Biochemist: The target is the anti-adapter protein IraM from Phytobacter massiliensis.

Target sequence: MQLEVLQNLVCPQTKCGFALAISANNFKLIFCYEGPYFLQPGDTLCTAQFGLVVNGKISSLAIIHIFPHSIAFWSLLRDKLACPGNREPFSGECALFHMCQLEICPWIGKSK

Starting minibinder sequence: MIEIYESEGGDNLIFAKRFKEDGIRYIPMKKGDEDAPPVYYDTDEELSEDELIEIYYKEKGQFKSNEDLLEFVLSR

A model of the two together, with the target as the first chain:
């Protein structure tokens, strides 16, 4: 199945991402995933038996959970996940930067 | 390792099949039903579409809401 990422939310405490994606058949899913990087809007996903293919390349990302999309659930995720970068537009500054558990901030692209 | 496919019948279901070290996790869910949580069903056997449809309706309510499922996910 092929999908396009529409939005991504970051959970620094668990180091997971939550990607909202739309399938070629116009239904939406939310993927909870982990790995060495976070998905971005516009990324192409292909689900396969051997793993998740991102932008035509086999990835090291692991899908942990899948949810059907809902507006209410996506809003719940955004409110519950305590990452300032999940809010748009992100200003490029994070007051929690030095306390964040992520090695590299996906919103700023800066290592600690 | 994950496969996602749609029901061929009129049940309006999506099936996810996640391979784990100790078996298979099937995740039947309603397509387009915004408030219906998925069902998680762990097994070591390959299941047919008809079996997965039966499991969805038998086990629906496993999670009371997506919030309940999310709490489960985040607590692990």
């Amino acid at each position: 199945m092929q999908l396009e990422v529409l939005q991504n939310l970051v959970c620094p405490q668990t180091k997971c991402g939550f990607a909202l994606a739309i399938s070629a058949n116009n239904f939406k899913l939310i993927f909870c995933y982990e790995g060495p990087y976070f998905l971005q809007p516009g990324d192409t996903l292909c689900t396969a038996q051997f793993g998740l293919v991102v932008n035509g390349k086999i990835s090291s990302l692991a899908i942990i959970h899948i949810f059907p999309h809902s507006i209410a659930f996506w809003s719940l995720l955004r409110d519950k996940l305590a990452c300032p970068g999940n809010r748009e537009p992100f200003s490029g500054e994070c007051a929690l930067f030095h306390m964040c558990q992520l090695e590299i901030c996906p919103w700023i692209g800066k290592s600690k | 390792m994950i496969e996602i496919y749609e029901s061929e019948g009129g049940d309006n279901l999506i099936f996810a099949k996640r391979f784990k070290e100790d078996g298979i996790r099937y995740i039947p869910m309603k397509k387009g039903d915004e408030d219906a949580p998925p069902v998680y069903y762990d097994t070591d056997e390959e299941l047919s579409e008809d079996e997965l449809i039966e499991i969805y309706y038998k086990e629906k309510g496993q999670f009371k809401s997506n919030e309940d499922l999310l709490e489960f996910v985040l607590s692990r």

Structural biologist: Every structure and every effect on binding here is computed, not measured.

Biochemist: The first trial is Leu69His, in the binder's second helix, where leucine rests on the target's Phe67. What happens?

Structural biologist: The modelled interface is essentially unchanged, so the starting design stays the running best. Histidine also touches Phe67, apparently serving equally well in this setting.

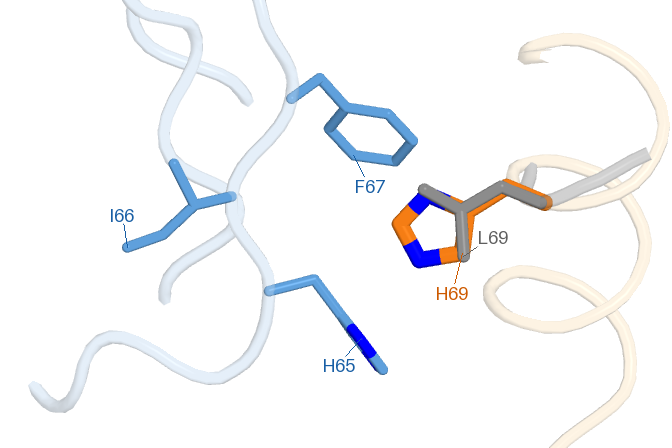
Leu69His, with the old side chain gray, the new one orange, and target His65, Ile66 and Phe67 blue. Here and below, any dashes link polar atoms that lie close in one sampled model; the text goes by what most predictions agree on, which may be fewer bonds.

Biochemist: What about Ile14Leu, in the second strand? The isoleucine contacts target Phe27.

Structural biologist: No real change is predicted, and the edit is not kept. Leucine retains Phe27 and adds target Leu29, while binder Leu70 loses target Leu77. Either hydrophobic shape seems acceptable.

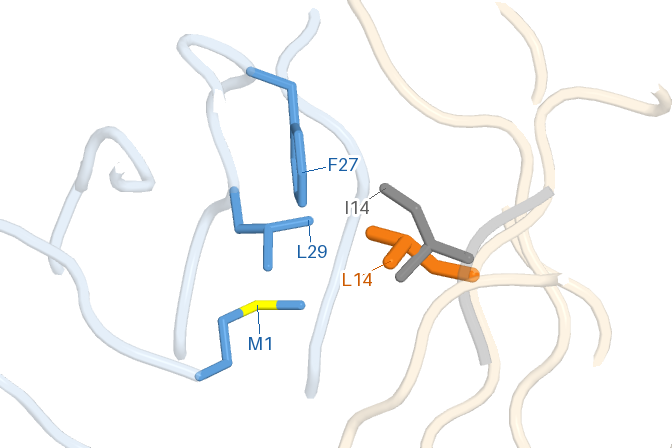
Ile14Leu beside target Met1, Phe27 and Leu29.

Biochemist: Glu34Arg reverses a loop charge lying against target Ser70. Does that matter?

Structural biologist: The modelled interface holds about level, so glutamate stays. Arginine only grazes target Pro68, His69 and Ser70, suggesting this charge matters little.

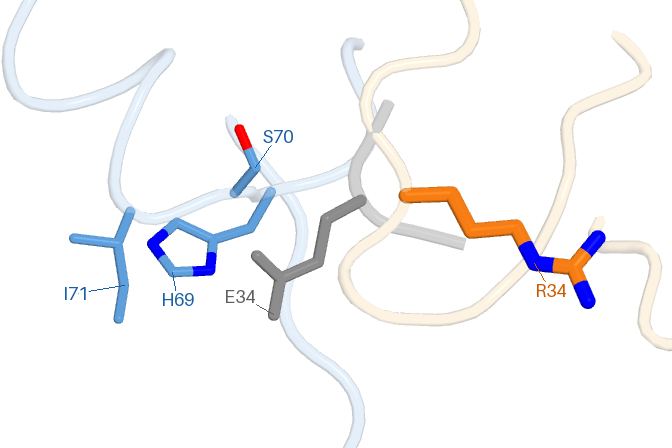
Glu34Arg near target His69, Ser70 and Ile71.

Biochemist: And Val73Lys? That valine, in the second helix, meets target His65 and Phe67.

Structural biologist: It is predicted to destabilize the complex. Lysine keeps His65 but loses Phe67; a long, charged chain probably cannot reproduce valine's compact fit.

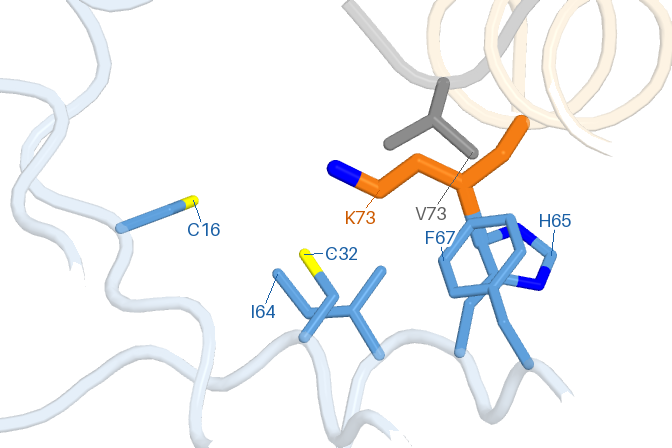
Val73Lys with target Cys16, Cys32, Ile64, His65 and Phe67.

Biochemist: Met1Gln alters the binder's first residue, which lies on target Gln49 and Phe50. How does it fare?

Structural biologist: The modelled interface improves, making this the running best. Gln1 forms backbone-to-backbone hydrogen bonds with target Ala48 and Gln49, plausibly extending the pairing along the binder's first strand. At the binder's other end, Leu74 gains target Phe18, and Arg76 gains a hydrogen bond to target Thr14's backbone and a salt bridge with target Glu34.

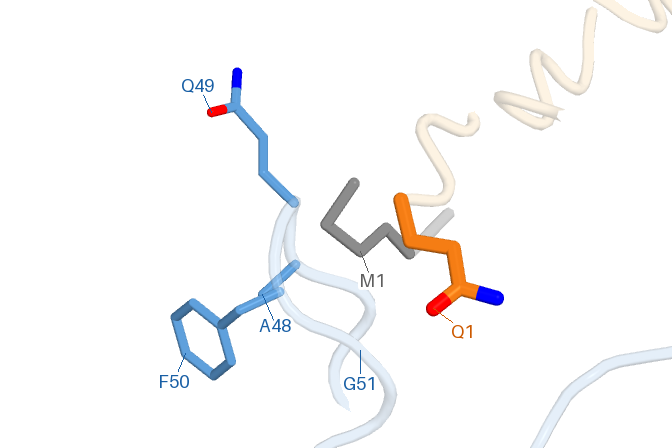
Met1Gln alongside target Ala48, Gln49, Phe50 and Gly51.

Biochemist: Next is Ala36Gly, at a loop alanine that only brushes target Pro68.

Structural biologist: The modelled interface deteriorates sharply, and no reliable binding arrangement emerges. So faint a contact doesn't explain that; perhaps glycine makes the loop too flexible.

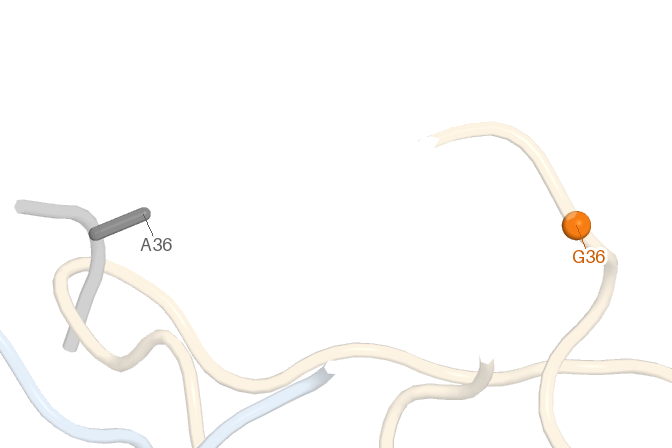
Ala36Gly, with the variant overlaid on the earlier design's pose and no target residue near enough to draw.

Biochemist: Ile4Val trims a first-strand residue touching target Met1, Leu29, Phe31, Thr47 and Ile66. What follows?

Structural biologist: The prediction is a less stable complex. Valine holds only Met1 and Thr47, so this hydrophobic patch probably needs isoleucine's extra reach.

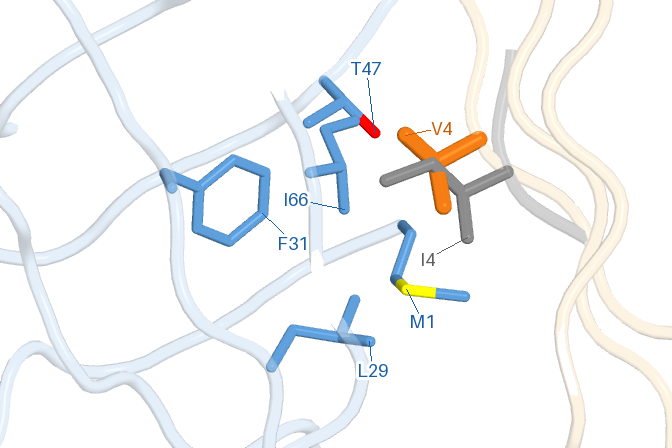
Ile4Val among target Met1, Leu29, Phe31, Thr47 and Ile66.

Biochemist: How about Asn66Val, where the second helix touches target Phe73?

Structural biologist: The modelled interface deteriorates. Valine keeps Phe73 and adds target Leu76, but binder Leu74 and Arg76 lose their recently gained contacts. Valine, branched close to the backbone, may suit this part of the helix poorly.

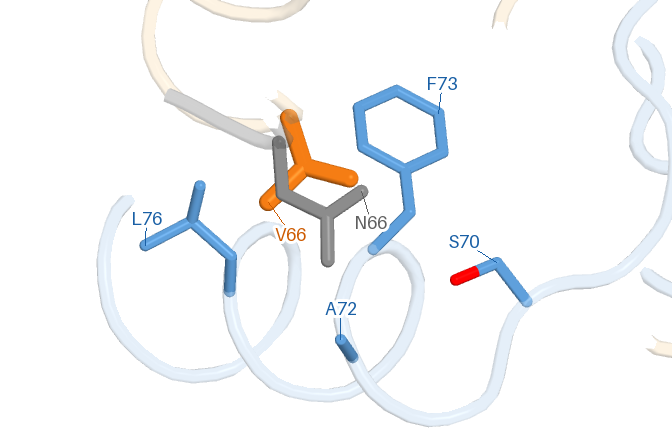
Asn66Val near target Ser70, Ala72, Phe73 and Leu76.

Biochemist: Now Val73Leu. In the running best, the valine contacts target Phe18 as well as His65 and Phe67.

Structural biologist: This is predicted to destabilize the complex greatly. Leucine loses Phe18, as does binder Leu74, and Arg76 loses its polar contacts. Taken with lysine, this suggests that longer side chains unseat the helix, even hydrophobic ones.

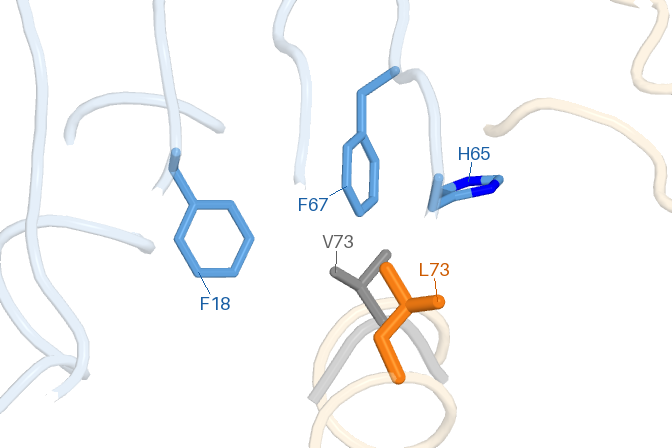
Val73Leu with target Phe18, His65 and Phe67.

Biochemist: What of its neighbor, with Leu74Val? The leucine leans on target Phe18.

Structural biologist: Here the modelled interface deteriorates severely. Valine finds no lasting contact with the target, and binder Leu70 loses target Phe73. The shorter side chain probably cannot span the gap.

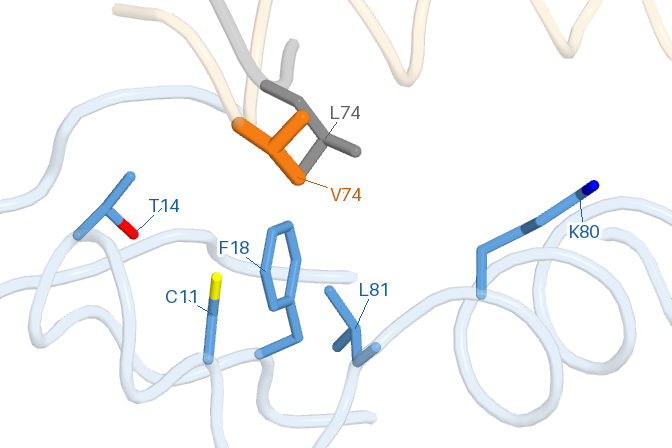
Leu74Val with target Cys11, Thr14, Phe18, Lys80 and Leu81.

Biochemist: Leu69His comes up again, now alongside Gln1, with the leucine touching target Phe73. What is the result?

Structural biologist: This time it is predicted to stabilize the complex, and it joins the running best. Histidine lies against target Phe67, perhaps ring against ring. Binder Ile4 gains a backbone hydrogen bond to target Thr47 and Arg18 contacts target Ile64, though Gln1 loses its bond to Gln49. The edit's value seems to depend on how the rest of the binder sits.

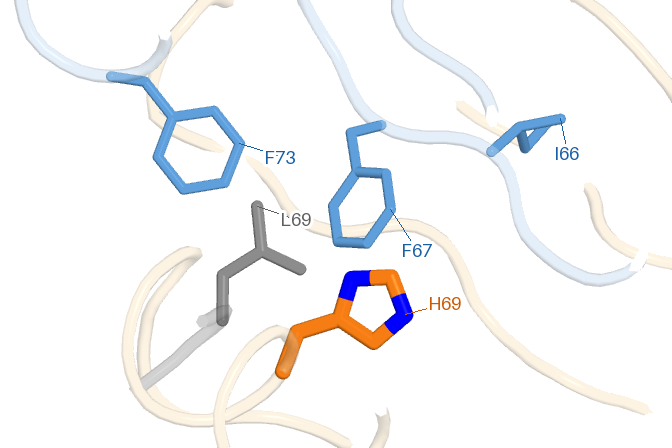
Leu69His beside target Ile66, Phe67 and Phe73.

Biochemist: Ile2Ser puts a small polar residue in the first strand, where isoleucine contacts target Ile63. What does that do?

Structural biologist: The modelled interface improves, and the running best takes on Ser2. Serine nestles against target Leu52 and Ala62 and hydrogen-bonds to Ile63's backbone. Binder Ile4 shifts onto target Leu3 and Ile63, while Glu6 loses target Asn25 and Phe27. A small residue that can hydrogen-bond likely lets the strand settle better.

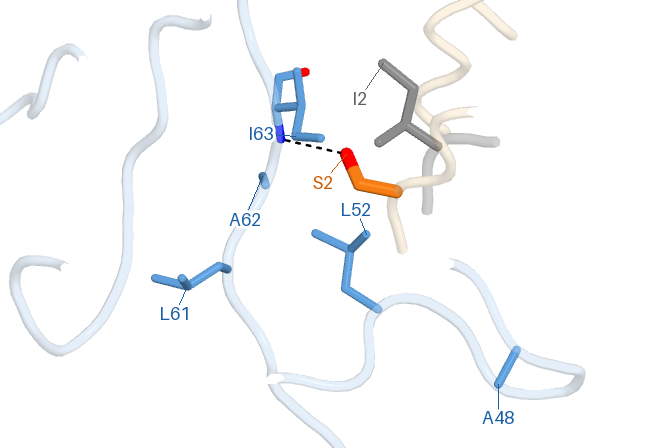
Ile2Ser with target Ala48, Leu52, Leu61, Ala62 and Ile63.

Biochemist: Then Ile14Lys, with the isoleucine now touching target Met1 and Phe27?

Structural biologist: A large destabilization is predicted. The binder adopts a different pose, and lysine has no persistent target contact. Since leucine was tolerated, the site probably needs a nonpolar residue.

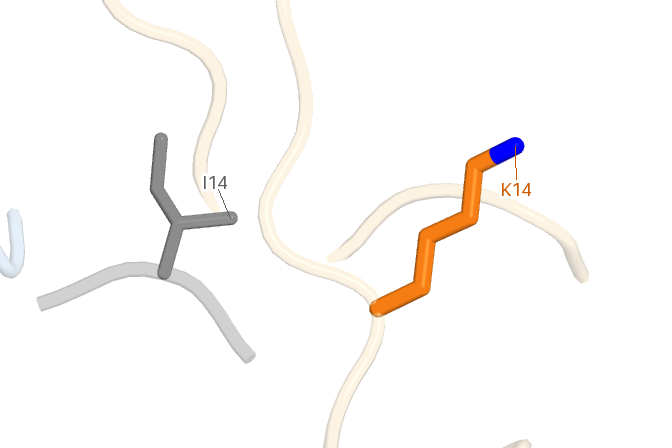
Ile14Lys, with the old binder overlaid on the new pose and no target residue near enough to draw.

Biochemist: Lys31Phe is in the third strand, where lysine lies on target Phe27. How does a ring do there?

Structural biologist: The modelled interface deteriorates badly. Phenylalanine still touches Phe27, but binder Ile14 loses that contact and Leu70 loses target Leu76. The rigid ring may crowd out Ile14 where flexible lysine leaves room.

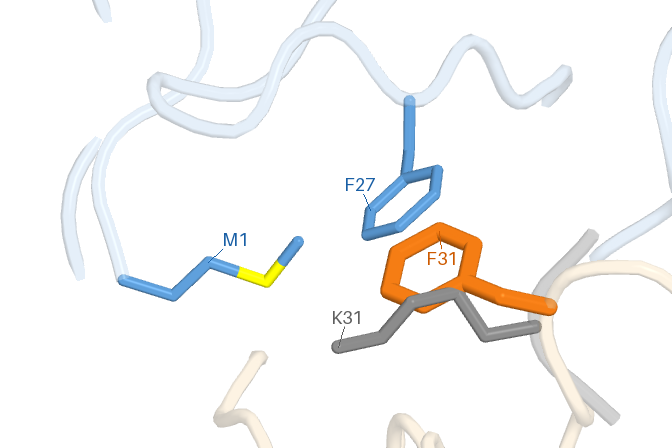
Lys31Phe near target Met1 and Phe27.

Biochemist: And Ser2Trp, replacing the serine that touches target Leu52 and Ala62 and bonds to Ile63's backbone?

Structural biologist: The complex is predicted to be far less stable. Tryptophan spreads over target Thr47, Gly51, Leu52, Ala62 and Ile63, and bonds to Leu61's backbone instead. Binder Ile4 loses target Leu3. Despite the broader contact, the bulk probably displaces the strand, consistent with serine outdoing isoleucine.

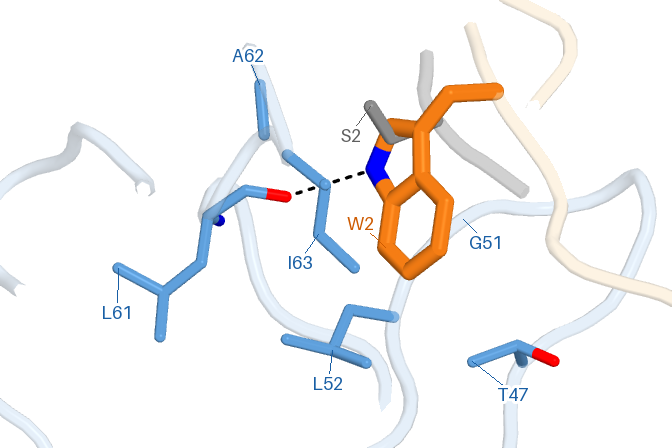
Ser2Trp among target Thr47, Gly51, Leu52, Leu61, Ala62 and Ile63.

Biochemist: What happens with Met29Trp? This third-strand methionine covers target Ile66, Phe67 and Pro68.

Structural biologist: The modelled interface deteriorates substantially. Tryptophan trades Phe67 for target Phe27, and binder Arg18 loses a salt bridge with target Glu34. Methionine's pliable chain presumably follows this surface better than a broad ring.

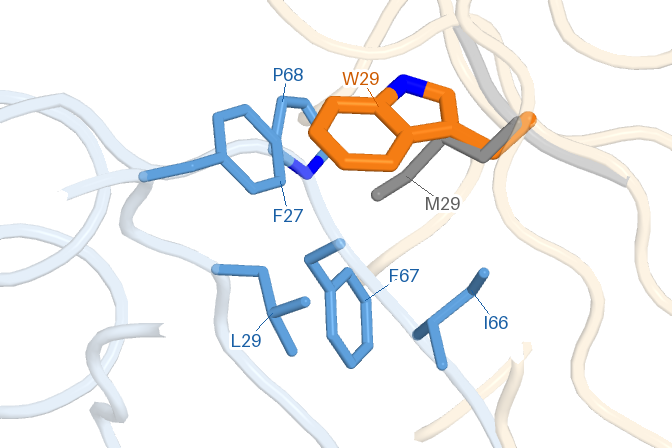
Met29Trp with target Phe27, Leu29, Ile66, Phe67 and Pro68.

Biochemist: What about Ile4Asn? The isoleucine currently contacts target Leu3 and Ile63, with a backbone hydrogen bond to Thr47.

Structural biologist: It is predicted to destabilize the complex heavily, leaving no dependable pose. Asparagine would put a polar amide in a greasy site. Together with valine, it suggests that both length and hydrophobicity count.

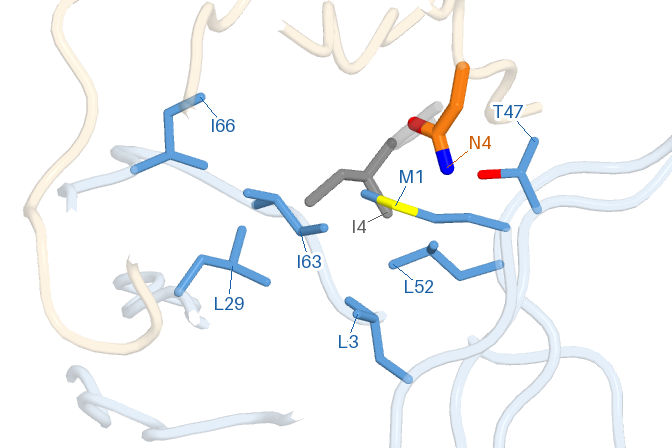
Ile4Asn, with the variant overlaid on the earlier design's pose, near target Met1, Leu3, Leu29, Thr47, Leu52, Ile63 and Ile66.

Biochemist: Which design is best overall?

Structural biologist: The one carrying Met1Gln + Ile2Ser + Leu69His. Its modelled interface is far better than the starting one and is predicted with confidence.

Final sequence: QSEIYESEGGDNLIFAKRFKEDGIRYIPMKKGDEDAPPVYYDTDEELSEDELIEIYYKEKGQFKSNEDHLEFVLSR

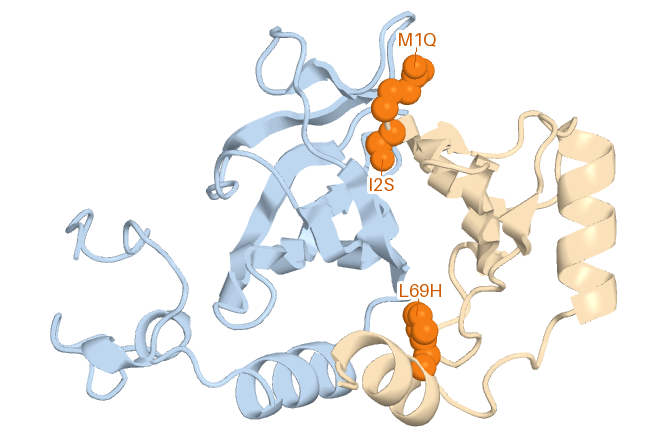
The whole final complex, with the target pale blue, the binder pale orange, and side chains that differ from the start as orange spheres.

Biochemist: So what does this target want from a binder?

Structural biologist: In and just before the binder's first strand, the predictions favor glutamine at position 1, a small hydrogen-bonding residue at 2 facing the target's Ile63 backbone, and isoleucine at 4 against target Leu3 and Ile63. Across the sheet, they favor an aliphatic residue at 14 and flexible chains at 29 and 31, covering target Phe27 and Ile66 through Pro68.

In the binder's second helix, they favor Asn66 over valine, histidine at 69 once Gln1 is present, compact Val73 against target Phe18, His65 and Phe67, and leucine's reach at 74. Binder Leu70, never varied, lies on target Phe67, Phe73, Leu76 and Leu77.

They disfavor large rings at binder positions 2, 29 and 31, polar or charged replacements at 4 and 14, shortening 4 or 74, lengthening 73, and glycine at 36. A close fit appears to matter more than extra hydrophobic bulk.